# Side-chain substitutions in a minibinder for an AraC effector-binding domain

The target was an AraC effector-binding domain-containing protein from Paracoccaceae. Its site spanned helices, strands and loops, combining aromatic side chains with charged residues and exposed backbone.

Target sequence: MAFEIELKHIPSVRLAGLAHRGPYPTIGPIFRELAALIPEPSWVEVEGGAMIGHDDPREVAPENLRSHACFVVSEGFAMVPPLEEIRYPSGRNAVLRVKGPYTLLPDAYRWLIDEWYPNSSERHRDLAMYEVYLNDPSNTAPEDLVTEIRFPLKG

The starting minibinder, 93 residues long: SKKKEEIRKLLHEILSKTHDGEFILILMMLFNAVAKYFMGVEKGDKKEALKQADKIFELYDKYFKNLEDEELRELMEEFIKVFREELEDYKKQ

Structure prediction before any mutation:
């Protein structure tokens, strides 16, 4: 398993999110709840899915892990309760692209934090890392899911 | 159109019976395309409406026509049937 970091400038990101408490793989019902809250006309403003894991699973018991299930939204999206607006300013990120099942993600996060970051000359910006789900209708294979882990950087 | 409401109800029912978070993320692409189709129709932008209709059929063929969950598959089959009728009605205008 080979992980590779690309340093990229990421444009600003606007998220509409719902909080989740529990093991990260159990977030699916929160994505369903999030989708159910979107009025039909507002779907034109929904650009993709995302997740923010706020806690290190090695340090926090699974039932106490905090996360947000999110949709990436355009500026025209009407943010109404109980949706939380979460904004990432534009900036440099370490980007880790993972192809395959979501079961690969714990190893990817672990490698980024334990292997890449300590050996880099980079510093983590005071913003939670997050992941974006890159599903493109022009891609023909559903099993070729791509997850992009974004690690915001200073400078 | 009255088919717009029928389509909206079908999509809500599909969402309510969905069991899998990964599938929700795929469904959002369909919901986006349907919303853009009707926005195009409302604005008289036939080119955009037809583009989104093509995307709806592509998503159906790629992700939804062969679902293992029989209930969801049947709902998707009804959705695509109703959408095809909507599109044919729109093309006659």
């Amino acid at each position: 398993m080979a992980f590779e970091i690309e340093l990229k400038h990421i444009p600003s990101v606007r998220l509409a999110g719902l909080a989740h408490r529990g093991p990260y793989p159990t977030i699916g019902p929160i994505f369903r709840e999030l989708a159910a809250l979107i009025p039909e006309p507002s779907w034109v403003e929904v650009e993709g899915g995302a997740m923010i894991g706020h806690d290190d699973p090695r340090e926090v018991a699974p039932e106490n892990l905090r996360s947000h299930a999110c949709f990436v939204v355009s500026e025209g999206f009407a943010m109404v309760p109980p949706l939380e607006e979460i904004r990432y300013p534009s900036g440099r990120n370490a980007v880790l692209r993972v192809k395959g099942p979501y079961t690969l993600l714990p190893d990817a996060y672990r490698w980024l934090i334990d292997e890449w970051y300590p050996n880099s000359s980079e510093r983590h910006r005071d913003l939670a890392m997050y992941e974006v789900y890159l599903n493109d209708p022009s891609n023909t294979a559903p099993e070729d899911l791509v997850t992009e882990i974004r690690f915001p950087l200073k400078g | 159109s009255k088919k717009k409401e029928e389509i909206r109800k079908l999509l809500h029912e599909i969402l309510s019976k969905t069991h899998d978070g990964e599938f929700i993320l795929i469904l959002m692409m369909l919901f986006n395309a349907v919303a853009k189709y009707f926005m195009g129709v409302e604005k008289g932008d036939k080119k955009e409406a037809l583009k989104q209709a093509d995307k709806i059929f592509e998503l159906y063929d790629k992700y939804f026509k062969n679902l293992e969950d029989e209930e969801l598959r049947e709902l998707m089959e009804e959705f695509i049937k109703v959408f095809r009728e909507e599109l044919e009605d729109y093309k006659k205008q």

All structures and outcomes here came from computational prediction, with nothing measured in the lab. The binder's second helix supplied most of the starting interface, flanked by its first and third. Each variant was built on and compared with the reference, meaning the best design so far.

1. With p.Ile24Trp + p.Met28Trp + p.Phe38Gly, all in helix 2, the design was far less likely to bind, by the model. Ile24 had rested against target Phe31 and Arg32, and Met28 against target Trp43, Gly48, Gly49 and Phe71, while Phe38 had no consistent partner. The variant could not be placed reliably. The tryptophans may have been too bulky, or glycine may have destabilized the helix.

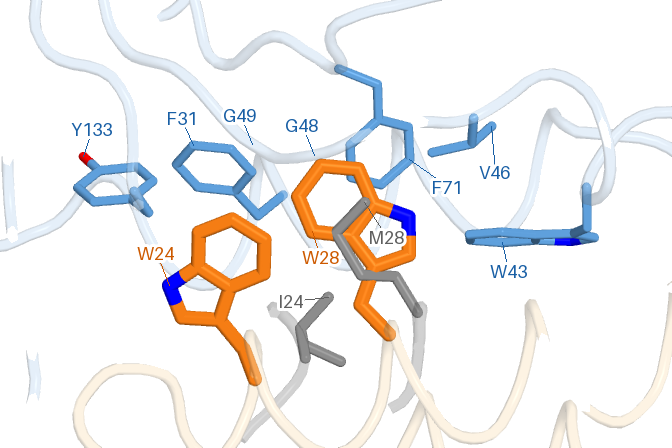
Substitutions p.Met28Trp + p.Ile24Trp, old side chains gray and new ones orange, with target residues including Phe31, Trp43 and Phe71 in blue. These views use one predicted model apiece and draw its polar contacts as dashes; the text follows the consensus of the predictions, so the two can differ.

2. The modelled interface deteriorated with p.Asn32Ser in helix 2. Asparagine had hydrogen-bonded to the backbone of target Trp43 and Val46, whereas serine only grazed them, probably being too short to reach. A new salt bridge between binder Arg8 and target Glu40 did not make up the difference.

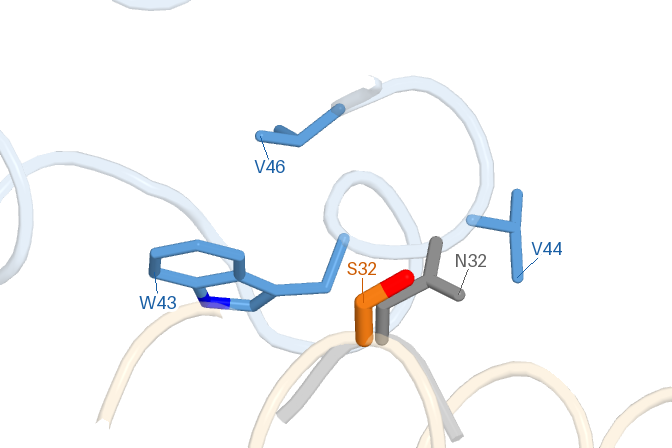
Substitution p.Asn32Ser beside target Trp43, Val44 and Val46.

3. One helical turn along, p.Ala35Arg made predicted binding much less likely. The alanine's methyl group had sat against target Trp43, and with arginine no dependable complex emerged. A long, charged side chain presumably did not fit so close to the ring.

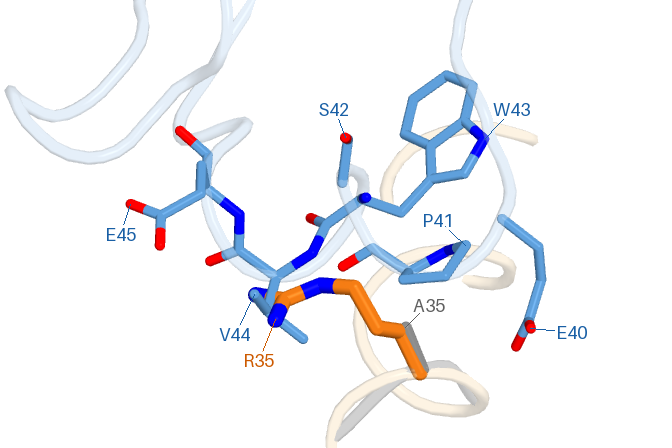
Substitution p.Ala35Arg, overlaid on the reference pose, near target Glu40, Trp43 and Val44.

4. After p.Leu25Phe in helix 2, the modelled interface deteriorated sharply. Phenylalanine kept leucine's contacts with target Phe31 and Tyr133 and added Gly49, but binder Glu22 lost touch with target Tyr102. The rigid ring may have disturbed nearby packing, although these modest changes hardly explained so large a drop.

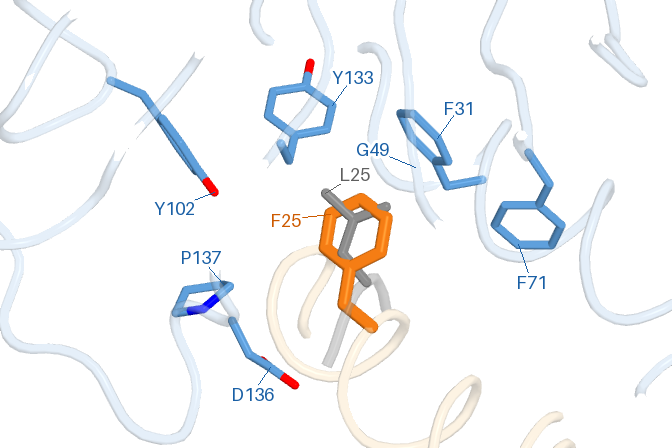
Substitution p.Leu25Phe among target Phe31, Gly49, Tyr102 and Tyr133.

5. Combining p.Glu22Ile + p.Met28Gln + p.Lys62Ser left the predicted chance of binding about the same. In helix 2, Ile22 still met target Tyr102, while Gln28 kept target Trp43, Gly48 and Phe71, exchanging Gly49 for a hydrogen bond to the Val46 backbone. In helix 3, Ser62 preserved lysine's hydrogen bond to the backbone of target Pro137. Binder Leu15 lost target Arg32, so gains and losses may have cancelled.

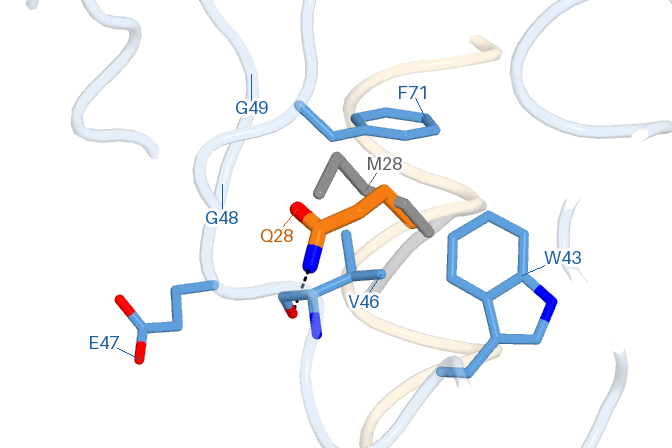
Substitution p.Met28Gln with target Trp43, Val46, Gly48 and Phe71.

6. In helix 1, p.Leu15Tyr left the design far less likely to bind, by the model. Leucine had nestled against Arg32, Ala35 and Ala36 on a target helix. The variant had no trustworthy placement, suggesting that this surface could not accommodate a larger ring with a polar tip.

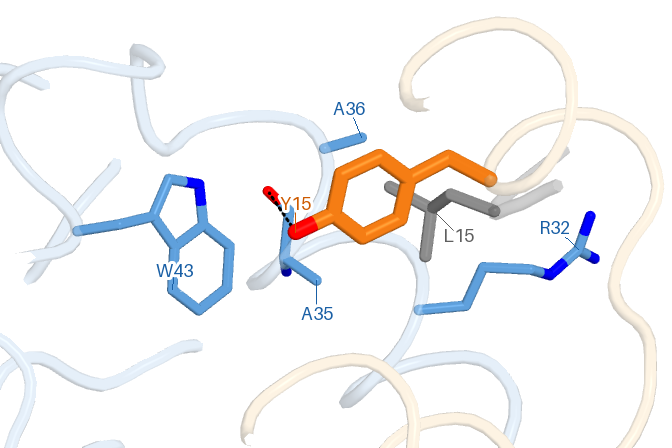
Substitution p.Leu15Tyr facing target Arg32, Ala35, Ala36 and Trp43.

7. The helix 2 trio p.Met28Leu + p.Asn32Leu + p.Lys36Met caused a large deterioration in the modelled interface. The original residues had covered the target around Trp43, Val44 and Phe71, and the new arrangement was uncertain. Leucine could not make the side-chain hydrogen bonds of binder Asn32, but this variant did not separate that loss from the other changes.

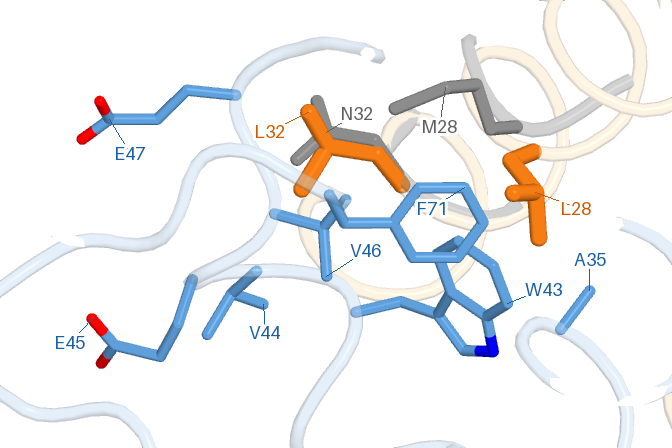
Substitutions p.Met28Leu + p.Asn32Leu, overlaid on the reference pose, near target Trp43, Val46 and Phe71.

8. With p.Met29Arg in helix 2, the model rated binding less likely. Arginine retained methionine's packing against target Asn135 and added a hydrogen bond to its backbone. The contacts did not account for the decline, a reminder that an extra hydrogen bond need not help.

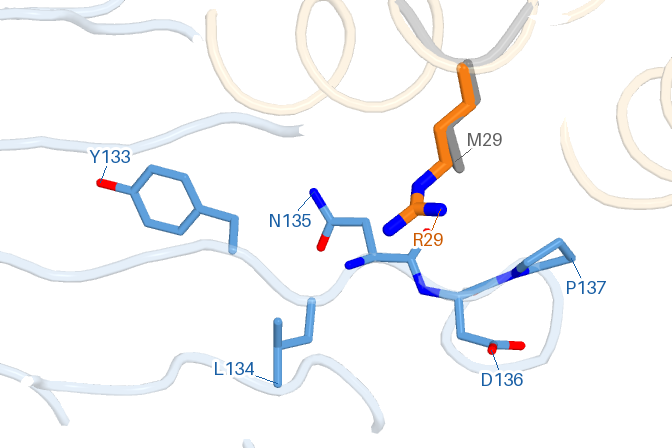
Substitution p.Met29Arg alongside target Tyr133, Asn135 and Asp136.

9. On its own, p.Lys36Met made the design much less likely to bind in the prediction. Lysine had leaned on target Val44, and the methionine variant found no convincing position. Perhaps the charge mattered, though that contact did not reveal why. This substitution alone could have sufficed for the decline in variant 7.

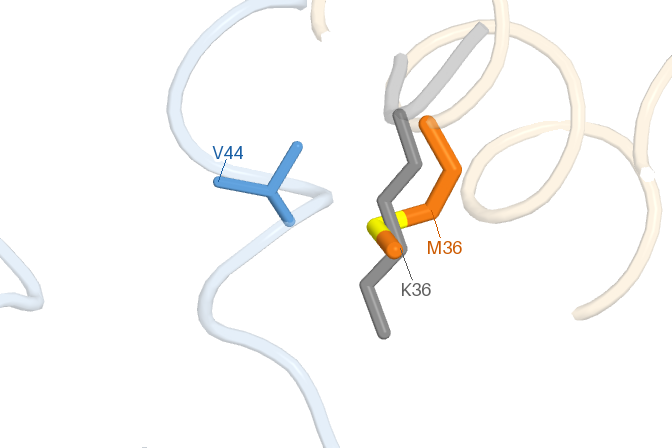
Substitution p.Lys36Met next to target Val44.

10. Near the start of helix 2, p.Gly21Met improved the modelled interface. Glycine had merely brushed target Gly28, but methionine reached target Phe31, Tyr102 and Tyr133. Its flexible, nonpolar side chain probably filled vacant space among the rings. This variant replaced the starting design as the reference.

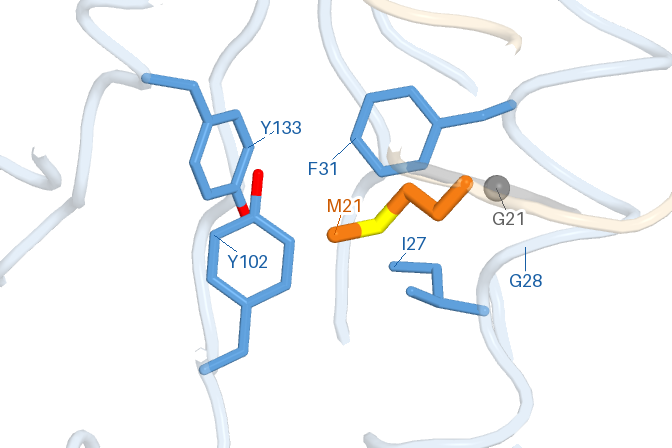
Substitution p.Gly21Met among target Gly28, Phe31, Tyr102 and Tyr133.

11. Adding p.His12Tyr in helix 1 made no clear difference to predicted binding. Histidine had scarcely reached target Ala36, while tyrosine hydrogen-bonded to target Trp43 and the backbone of Ile38 and Glu40. Those bonds may only have repaid the cost of displacing water, and the substitution was not kept.

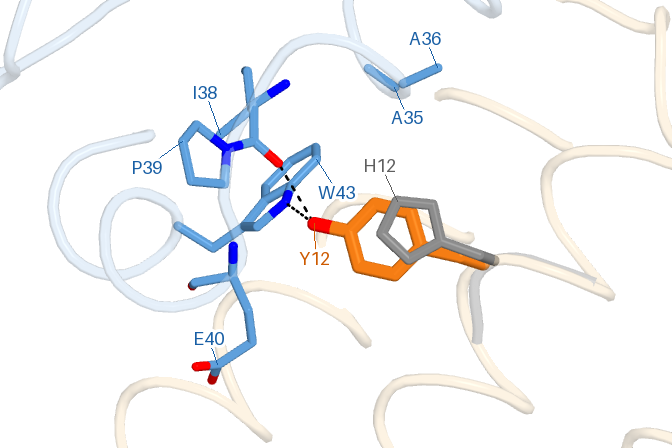
Substitution p.His12Tyr with target Ala36, Ile38, Glu40 and Trp43.

12. The modelled interface held roughly steady with p.Phe38Arg in helix 2. A marginal contact with target Glu40 became a salt bridge, and binder Met28 picked up target Val46. Salt bridges exposed to water often contribute little, which may have applied here. The reference was unchanged.

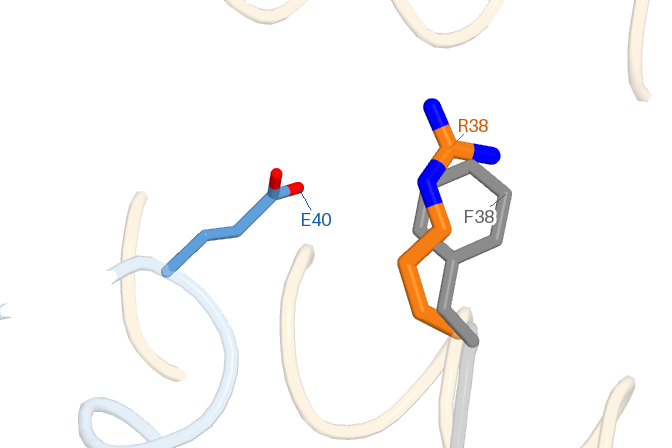
Substitution p.Phe38Arg opposite target Glu40.

13. Binding became far less likely, by the model, with p.Glu22Asp + p.Ile24Tyr + p.Asn32Leu in helix 2. Glu22 had touched target Tyr102 and Leu145, Ile24 had met target Phe31 and Arg32, and Asn32 had bonded to the target backbone. No reliable arrangement remained. Crowding at binder position 24 and lost hydrogen bonds at 32 were plausible causes, but neither was isolated.

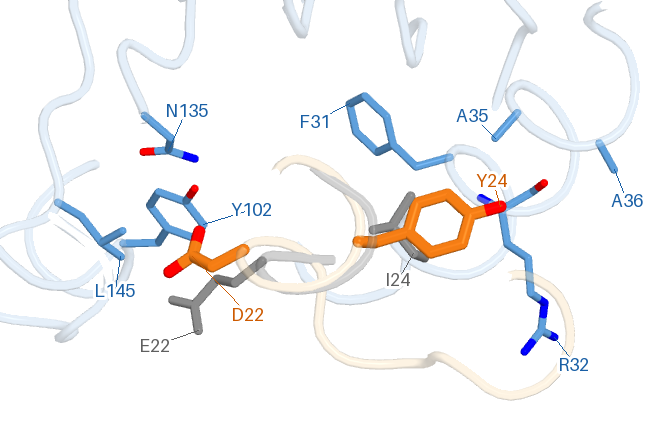
Substitutions p.Ile24Tyr + p.Glu22Asp, overlaid on the reference pose, near target Phe31, Arg32, Tyr102 and Leu145.

14. In the loop between helices 1 and 2, p.His19Asp made the design more likely to bind, by the model. Histidine's hydrogen bond to target Arg32 gave way to a salt bridge, and aspartate also lay against target Pro29. A negative charge likely complemented the arginine better. This became the reference, carrying Asp19 and Met21.

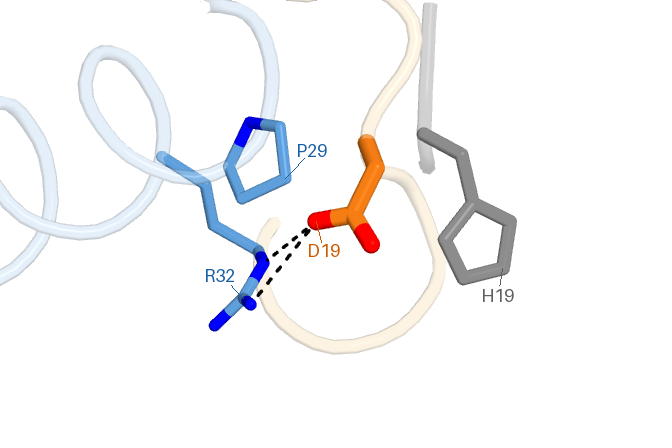
Substitution p.His19Asp beside target Pro29 and Arg32.

15. Across helices 1 and 2, p.Leu15Lys + p.Glu22Asn + p.Phe31Trp brought a steep deterioration in the modelled interface. Lys15 traded leucine's contact with target Arg32 for a salt bridge to Glu40, Asn22 loosened the contact with target Leu145, and Trp31 touched target Ala35 as well as Trp43. Contacts gained elsewhere did not compensate. Losing the nonpolar leucine may have been costly, though any of the three could have contributed.

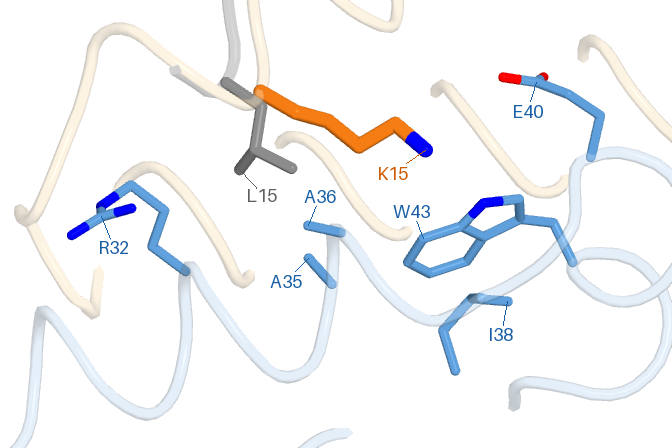
Substitution p.Leu15Lys near target Arg32, Ala35, Ala36 and Glu40.

16. With p.Ile26Asn + p.Met28Ala + p.Tyr63Asn, the modelled interface improved. In helix 2, Asn26 met target Thr140 where isoleucine had no lasting contact, and Ala28 kept target Trp43 and Phe71 while releasing Val46 and Gly48. In helix 3, Asn63 hydrogen-bonded to target Thr140, replacing tyrosine's bonds to the backbone of Asp136, Pro137 and Asn139. Binder Glu58 and Leu59 gained contact with target Pro137. Less bulk may have let the binder settle against this loop, and all three substitutions were kept together.

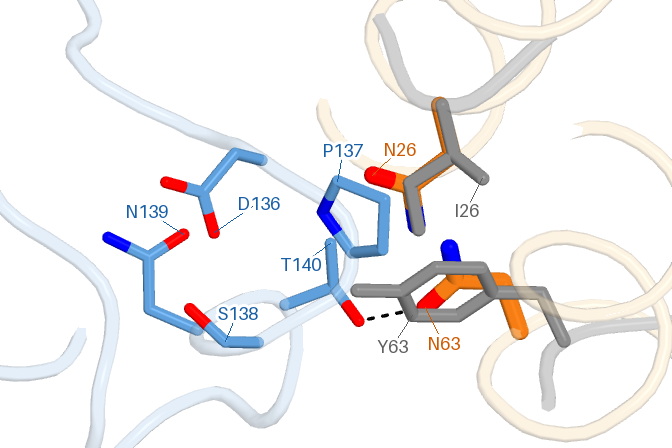
Substitutions p.Tyr63Asn + p.Ile26Asn along the target stretch from Asp136 to Thr140.

Variant 16 was the best overall, carrying p.His19Asp + p.Gly21Met + p.Ile26Asn + p.Met28Ala + p.Tyr63Asn. By the model, it was far more likely to bind than the starting design, and its interface was predicted with confidence.

Final sequence: SKKKEEIRKLLHEILSKTDDMEFILNLAMLFNAVAKYFMGVEKGDKKEALKQADKIFELYDKNFKNLEDEELRELMEEFIKVFREELEDYKKQ

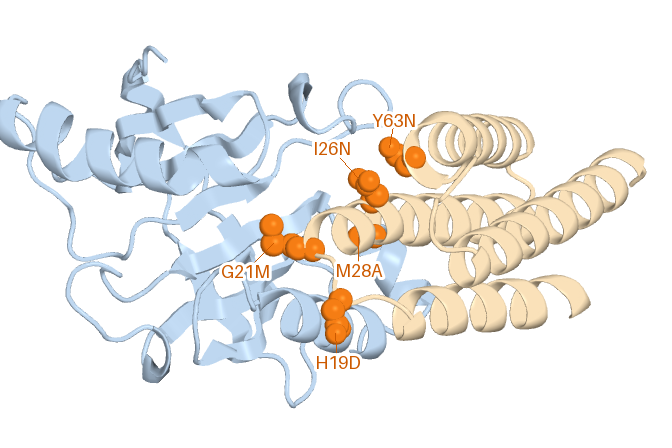
The whole final complex, with the target pale blue, the binder pale orange and side chains that differ from the start as orange spheres.

For this target, the predictions favored closely fitted nonpolar side chains along binder helix 2. Met21, Ile24 and Leu25 covered the region around target Phe31, while binder Ala28, Phe31 and Ala35 lay against target Trp43. Leu15 extended that packing from helix 1. Among polar residues, the predictions favored aspartate at binder position 19 for target Arg32, asparagine at 32 for the target backbone, and lysine at 36. Asparagines at 26 and 63, facing target Thr140, were supported only as a package with alanine at 28.

The predictions argued against tyrosine at binder position 15, phenylalanine at 25, arginine at 29 or 35, serine at 32 and methionine at 36. Large aromatics at 24 were suspect, though tried only in combinations, and extra polar bonds from 12 or 38 brought no clear benefit. Added bulk was favored where there seemed to be room, as at 21, and generally disfavored where a side chain already lay snugly against the target.